Q: The target is an aegerolysin family protein from Enterobacterales: MSYKQWVDISIKPINFDMTIKNVTLHWGKFHAQSNKDIEIPLSRLEGKIIHANTIYDICSCGRDGASTGTQGSISLFDGKKWIAEYIWNNPWWPSASESLLVCDVSLDYFYRSQLYGIGEYERPIGSVIIDVIKHQDQKT

The starting binder is a nanobody: QVQLQESGGGLVQAGGSLRLSCVASGRISDLYAMVWFRQAPGKERKFVAAIGRTIIKYAESVKGRFTISRDNAKNTVHLQMNSLKPEDTAVYYCHSGVSRYEEDYWGKGTQVTVSS

The predicted pose of the binder on its target:
């Protein structure tokens, strides 16, 4: 099958455990990393804990035969603290894709990610890398 | 170079409304998303609302009370703030990034003060 609208979000929290919350999908589906035909329900992602210094991939694409793409958002938490939100829209036709990572301006976290992006017409968003580094406290 | 200028701040009683504007000028063809932040004294600069071409997002603390909108013909973004609370008191900043570049731009800020 051909899925022209997709995003693969690779998330790596550094020095903290990250929780995925508020998983939202307006259009499309989540799917297994190596197989777009294997759908993953939103409930499997909601509340997922990404352990410190490990990578977790969240993959989404349009539905085969639908005149939609993929559009959604995820919130990134450190415990109870909201630290960032990633929002995407990879429309089927005729618009360019969009993605946006919003966060507070903080001294506690450093982000090694593209914060804004516009894809090309009829192209996927593609691979997105979100590395969040928590500044380590010197007290222990 | 891009310049961002905020306006529309002021003093208002709790429950009141204000409408903020952010006008972009200069070399704006590469601007993509416009984001409102706010900063209370002694606090970090917090996300409030963002608008792209098709993406709109609000911080949970303002959802349902604030509305972000964009007038591309005037290169202006608005933040309509209703049901204001003393906790909304802050300097409000307009921010924008350029797609595929690491440049970003900030306005000088506009003060919003909500009295009880």
């Amino acid at each position: 099958m051909s899925y022209k609208q997709w995003v693969d979000i690779s998330i790596k929290p550094i020095n903290f455990d990250m929780t995925i919350k508020n998983v939202t999908l307006h259009w499309g589906k989540f799917h297994a990393q190596s197989n777009k035909d294997i759908e993953i329900p939103l409930s499997r992602l909601e509340g997922k804990i990404i352990h410190a210094n490990t990578i977790y991939d969240i993959c989404s694409c349009g539905r085969d035969g639908a005149s939609t793409g993929t559009q959604g958002s995820i919130s990134l938490f450190d415990g109870k603290k909201w630290i960032a939100e990633y929002i995407w829209n990879n429309p089927w036709w005729p618009s360019a894709s969009e993605s946006l990572l919003v966060c507070d301006v903080s001294l506690d976290y450093f982000y090694r990610s593209q914060l804004y992006g516009i894809g090309e017409y009829e192209r996927p968003i593609g691979s997105v890398i979100i590395d969040v580094i928590k500044h380590q406290d010197q007290k222990t | 170079q891009v310049q961002l200028q905020e306006s529309g701040g002021g003093l208002v009683q709790a429950g009141g409304s204000l409408r903020l504007s952010c006008v972009a000028s200069g070399r704006i063809s590469d601007l993509y998303a416009m984001v409102w932040f706010r900063q209370a004294p002694g606090k970090e600069r917090k996300f409030v609302a963002a608008i792209g071409r098709t993406i709109i997002k609000y911080a949970e603390s303002v959802k349902g009370r604030f509305t972000i909108s964009r007038d591309n013909a005037k290169n202006t973004v608005h933040l309509q703030m209703n049901s204001l609370k003393p906790e909304d008191t802050a300097v409000y900043y307009c921010h924008s990034g350029v797609s595929r570049y690491e440049e970003d731009y900030w306005g000088k800020g506009t003060q919003v003060t909500v009295s009880s």

How does it sit?

A: Every structure and binding effect here is computed, not measured, and residues are numbered sequentially along each chain. Binder CDR2 residues 53 to 55 hydrogen-bond through their backbone to target E98, while binder K57 forms a salt bridge with target E85. In CDR1, binder Y32 and A33 rest against target Y116. Framework residues F37, E44 to F47 and W106 gather around the target's loop at D104 to L107.

Q: What comes of the binder swaps Y32I, I55Y and H95E, spread across the three CDRs?

A: Predicted binding is greatly reduced, with no reliable pose. Y32 lay along target Y116 to I118, I55 nestled among target I87, W88, E98 and L100, and H95 had no steady contact. Tyrosine may crowd position 55, but the swaps cannot be separated.

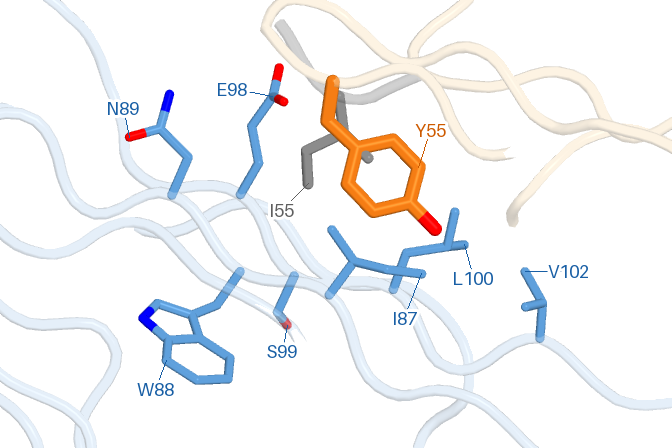
I55Y overlaid on the earlier pose near target I87, W88 and L100, with the old side chain gray, the new orange and the target blue. Here and below, any dashes link polar atoms that lie close in one sampled model; the text goes by what most predictions agree on, which may be fewer bonds.

Q: And T54Y in CDR2 with S99G in CDR3?

A: The variant ranks far lower and cannot be placed confidently. Binder T54 hydrogen-bonded to target N89 and E98, whereas binder S99 only grazed target I118. A long aromatic probably cannot reproduce threonine's short-range bonds.

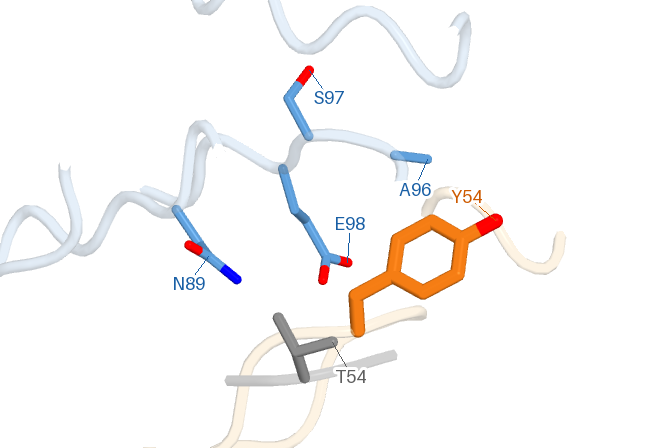
T54Y beside target N89 and E98.

Q: What about K57M and S99E?

A: The pair is predicted to be strongly deleterious. Methionine still touches target E85 and I87 but cannot form the salt bridge, and the new glutamate only brushes target Y116 and G117. Binder R45 also loses its backbone bond to target V105. Which swap is responsible is unclear.

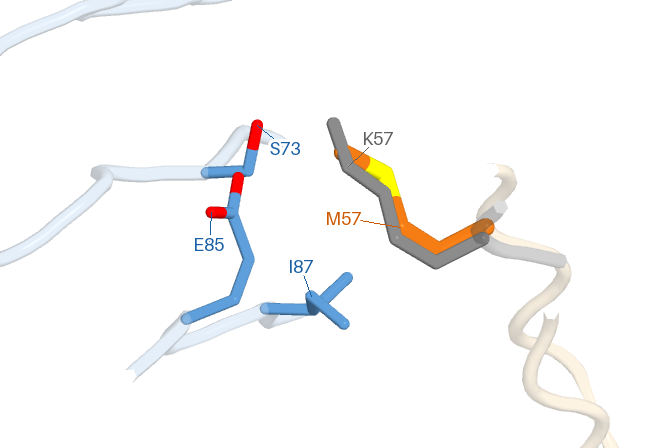
K57M beside target E85 and I87.

Q: Next, Y32S and I55T?

A: These rank much worse, leaving no dependable pose. Both put small polar side chains where larger ones covered target Y116, I87 and L100, so lost hydrophobic contact is a plausible cause.

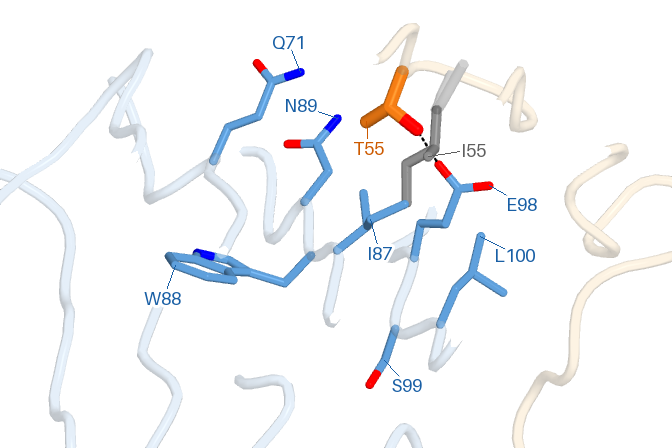
I55T beside target I87, W88 and L100.

Q: How do I55R and G97A fare?

A: Predicted binding is sharply reduced, and the pose is uncertain. Binder G97, in CDR3, hardly reached target Y116. The likelier problem is arginine's charge in the largely hydrophobic spot I55 occupied.

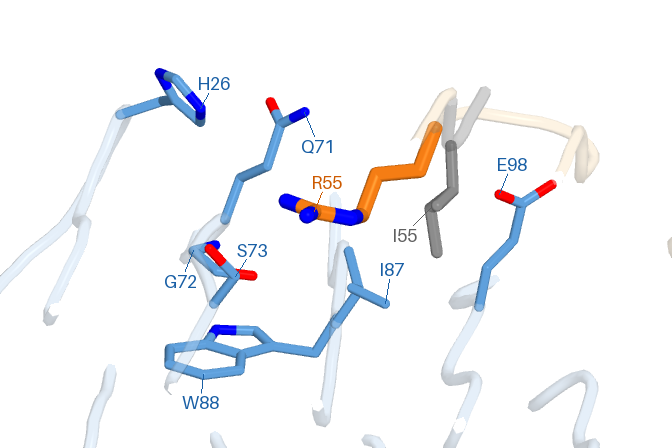
I55R overlaid on the earlier pose near target I87, W88 and E98.

Q: What happens with G97D and R100L, both in CDR3?

A: Predicted binding is essentially unchanged. Position 97 loses its faint touch on target Y116, and position 100 trades a glancing contact with target Q114 for one with L115. Both seem peripheral, and the starting design remains the current lead.

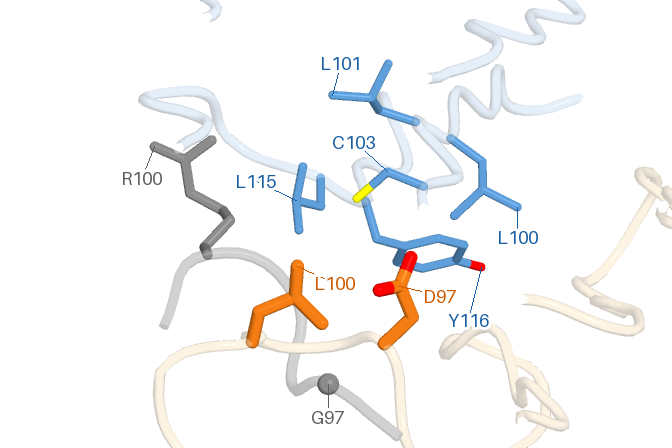
R100L and G97D near target L115 and Y116, with the old binder overlaid on the new pose.

Q: And V35I in CDR1 with R53I in CDR2?

A: Predicted binding is improved, making this the current lead. Binder I35 reaches target Y116, where valine had no steady contact. Binder I53 keeps the backbone bond to target E98 and adds contact with target I118. Extra hydrophobic coverage may explain the gain, though neither swap is isolated.

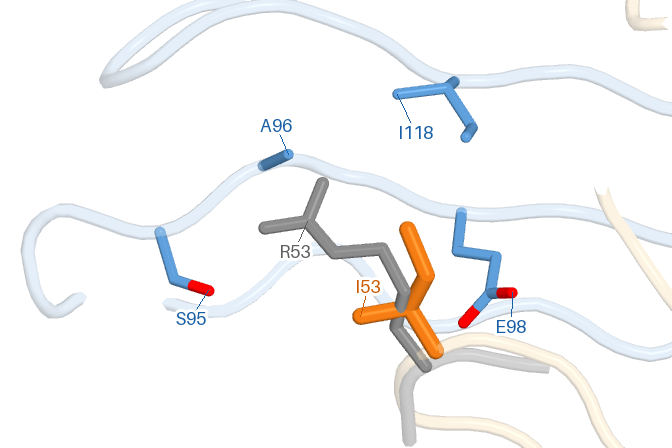
R53I beside target E98 and I118.

Q: On that lead, what do S99L and Y101R do in CDR3?

A: They are predicted to be neutral and are not kept. Leucine, like serine, only skims target Y116, now also brushing I118. Arginine gives up tyrosine's contact with target L115, which appears dispensable.

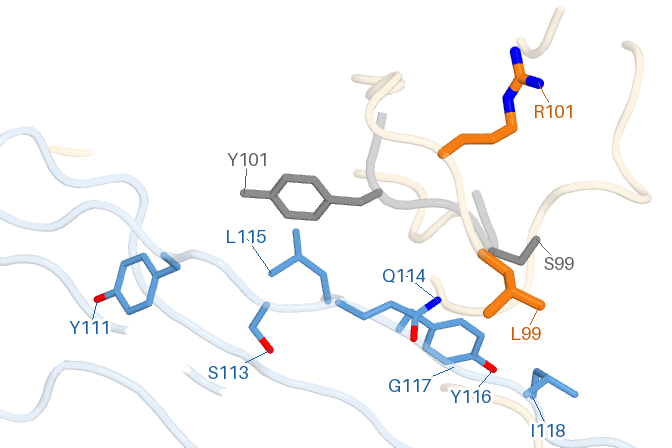
S99L and Y101R near target L115, Y116 and I118.

Q: How about I55L and Y101F?

A: This variant ranks far worse. Leucine still meets target I87, E98 and L100, but neighbouring binder T54 loses its bond to target N89, and binder F47 leaves target W82. Phenylalanine loses the target L115 contact, which was tolerable in the previous round, so I55L is the stronger suspect. Isoleucine's branching may matter as well as its hydrophobicity.

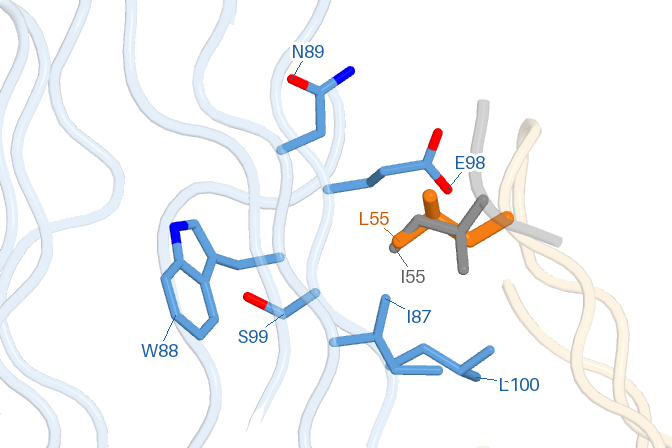
I55L beside target I87, N89 and L100.

Q: What follows from I35M, G52A and Y101L?

A: The trio ranks higher and becomes the current lead. Binder G52, in CDR2, only grazed target E98, whereas alanine sits against target L100. Binder M35 leaves target Y116 for light contact with target L100 and L101, and leucine at binder position 101 has no steady partner. Alanine may fill a small gap, but the credit is shared.

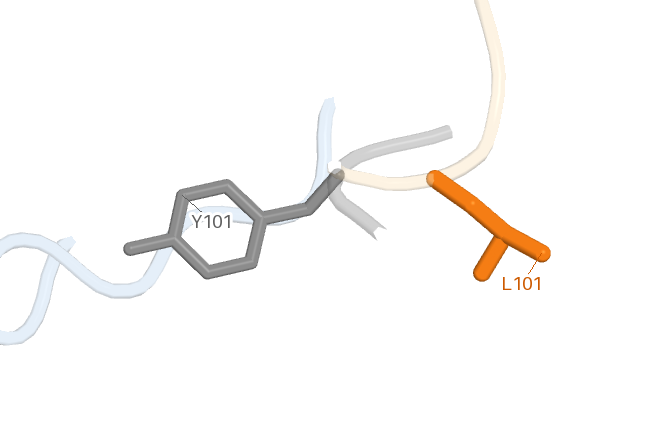
Y101L, with the old binder overlaid on the new pose and no target residue close enough to draw.

Q: Then Y32I, I53V and K57L?

A: Predicted binding is reduced. In the current lead, binder Y32 touches target E98 to L100 and I118 and bonds to the target's S99 backbone; isoleucine meets only target Y116. Valine keeps the backbone bond to target E98 but less contact with it. Leucine exchanges the target E85 salt bridge for contact with target V102. Binder R45 and K46 also lose their bonds to target V105 and D104, which may contribute.

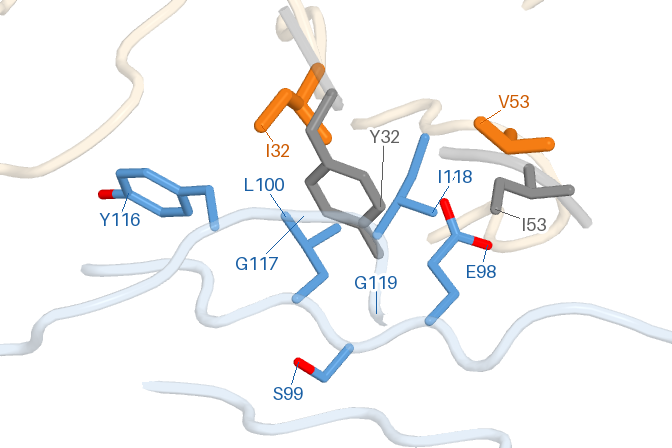
Y32I and I53V near target E98, L100 and Y116.

Q: What of I53R and K57Q?

A: They rank about level, so the current lead stands. Arginine retains the backbone bond to target E98 and touches target I118, while glutamine replaces the target E85 salt bridge with a hydrogen bond. Neither isoleucine at 53 nor a charge at 57 looks essential.

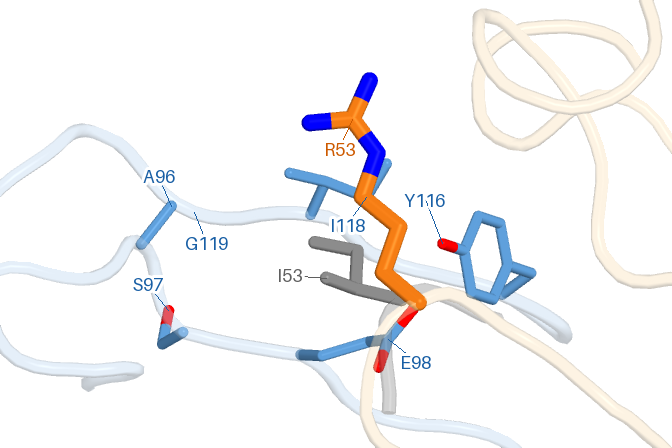
I53R beside target E98 and I118.

Q: And Y32H with K57V?

A: Together they are predicted to be beneficial and are carried forward. Histidine leaves tyrosine's partners, target E98 to L100 and I118, for target Y116. Valine gives up target E85, keeps I87 and gains V102. A compact side chain may suit that hydrophobic patch, but leucine reached it too, so contacts alone do not explain the gain.

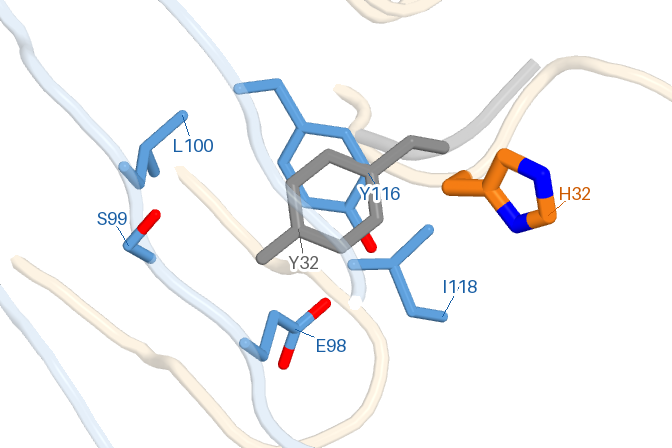
Y32H near target L100, Y116 and I118.

Q: How do H32I and I55N compare with that lead?

A: They rank much lower, without a trustworthy pose. Histidine's ring against target Y116 is gone, and a polar amide replaces isoleucine against target I87 and L100. Either change could be costly.

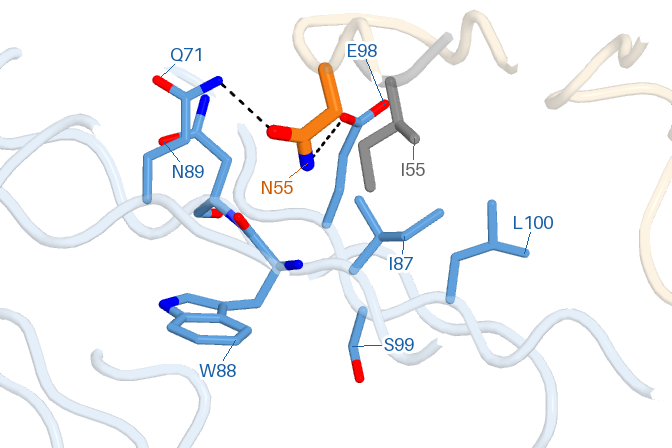
I55N beside target I87, E98 and L100.

Q: What about I53Y, I55K and V98M?

A: Predicted binding is heavily reduced, and no convincing pose emerges. Binder V98, in CDR3, had no steady contact, while I53 and I55 both bonded to target E98. Tyrosine's bulk or lysine's charge could disrupt that stretch.

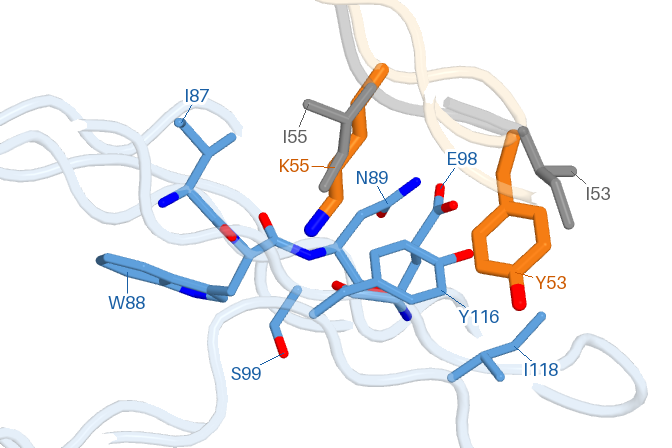
I55K and I53Y overlaid on the earlier pose near target I87, E98 and I118.

Q: Which design is best overall?

A: The one carrying Y32H, V35M, G52A, R53I, K57V and Y101L. It ranks far better than the start, with a confidently predicted interface.

Its sequence is: QVQLQESGGGLVQAGGSLRLSCVASGRISDLHAMMWFRQAPGKERKFVAAIAITIIVYAESVKGRFTISRDNAKNTVHLQMNSLKPEDTAVYYCHSGVSRLEEDYWGKGTQVTVSS

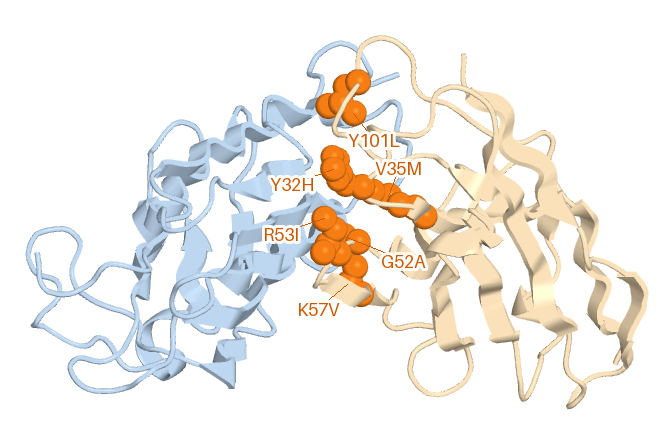
The final complex, with the target pale blue, the binder pale orange and side chains that differ from the start as orange spheres.

Q: What does this target want from a binder?

A: The predictions favor a CDR2 whose backbone bonds to target E98, with binder T54 bonding to target N89 and E98, and binder I55 seated against target I87 and L100. Every variant replacing either ranks far lower, even with leucine at 55, although each also carries another swap.

Nearby, they favor alanine at binder position 52, isoleucine or arginine at 53, and valine at 57 against target I87 and V102. Designs with methionine or leucine at 57 rank worse. At binder position 32 they favor a ring, histidine or tyrosine, over isoleucine or serine, with the caveat that these swaps all come in combinations.

The framework's hold on the target loop, through binder F37, E44 to F47 and W106, looks worth preserving, while CDR3 makes little contact and tolerates several swaps. Above all, the predictions argue against added bulk at binder position 54 and against polar, charged or differently shaped side chains at 55.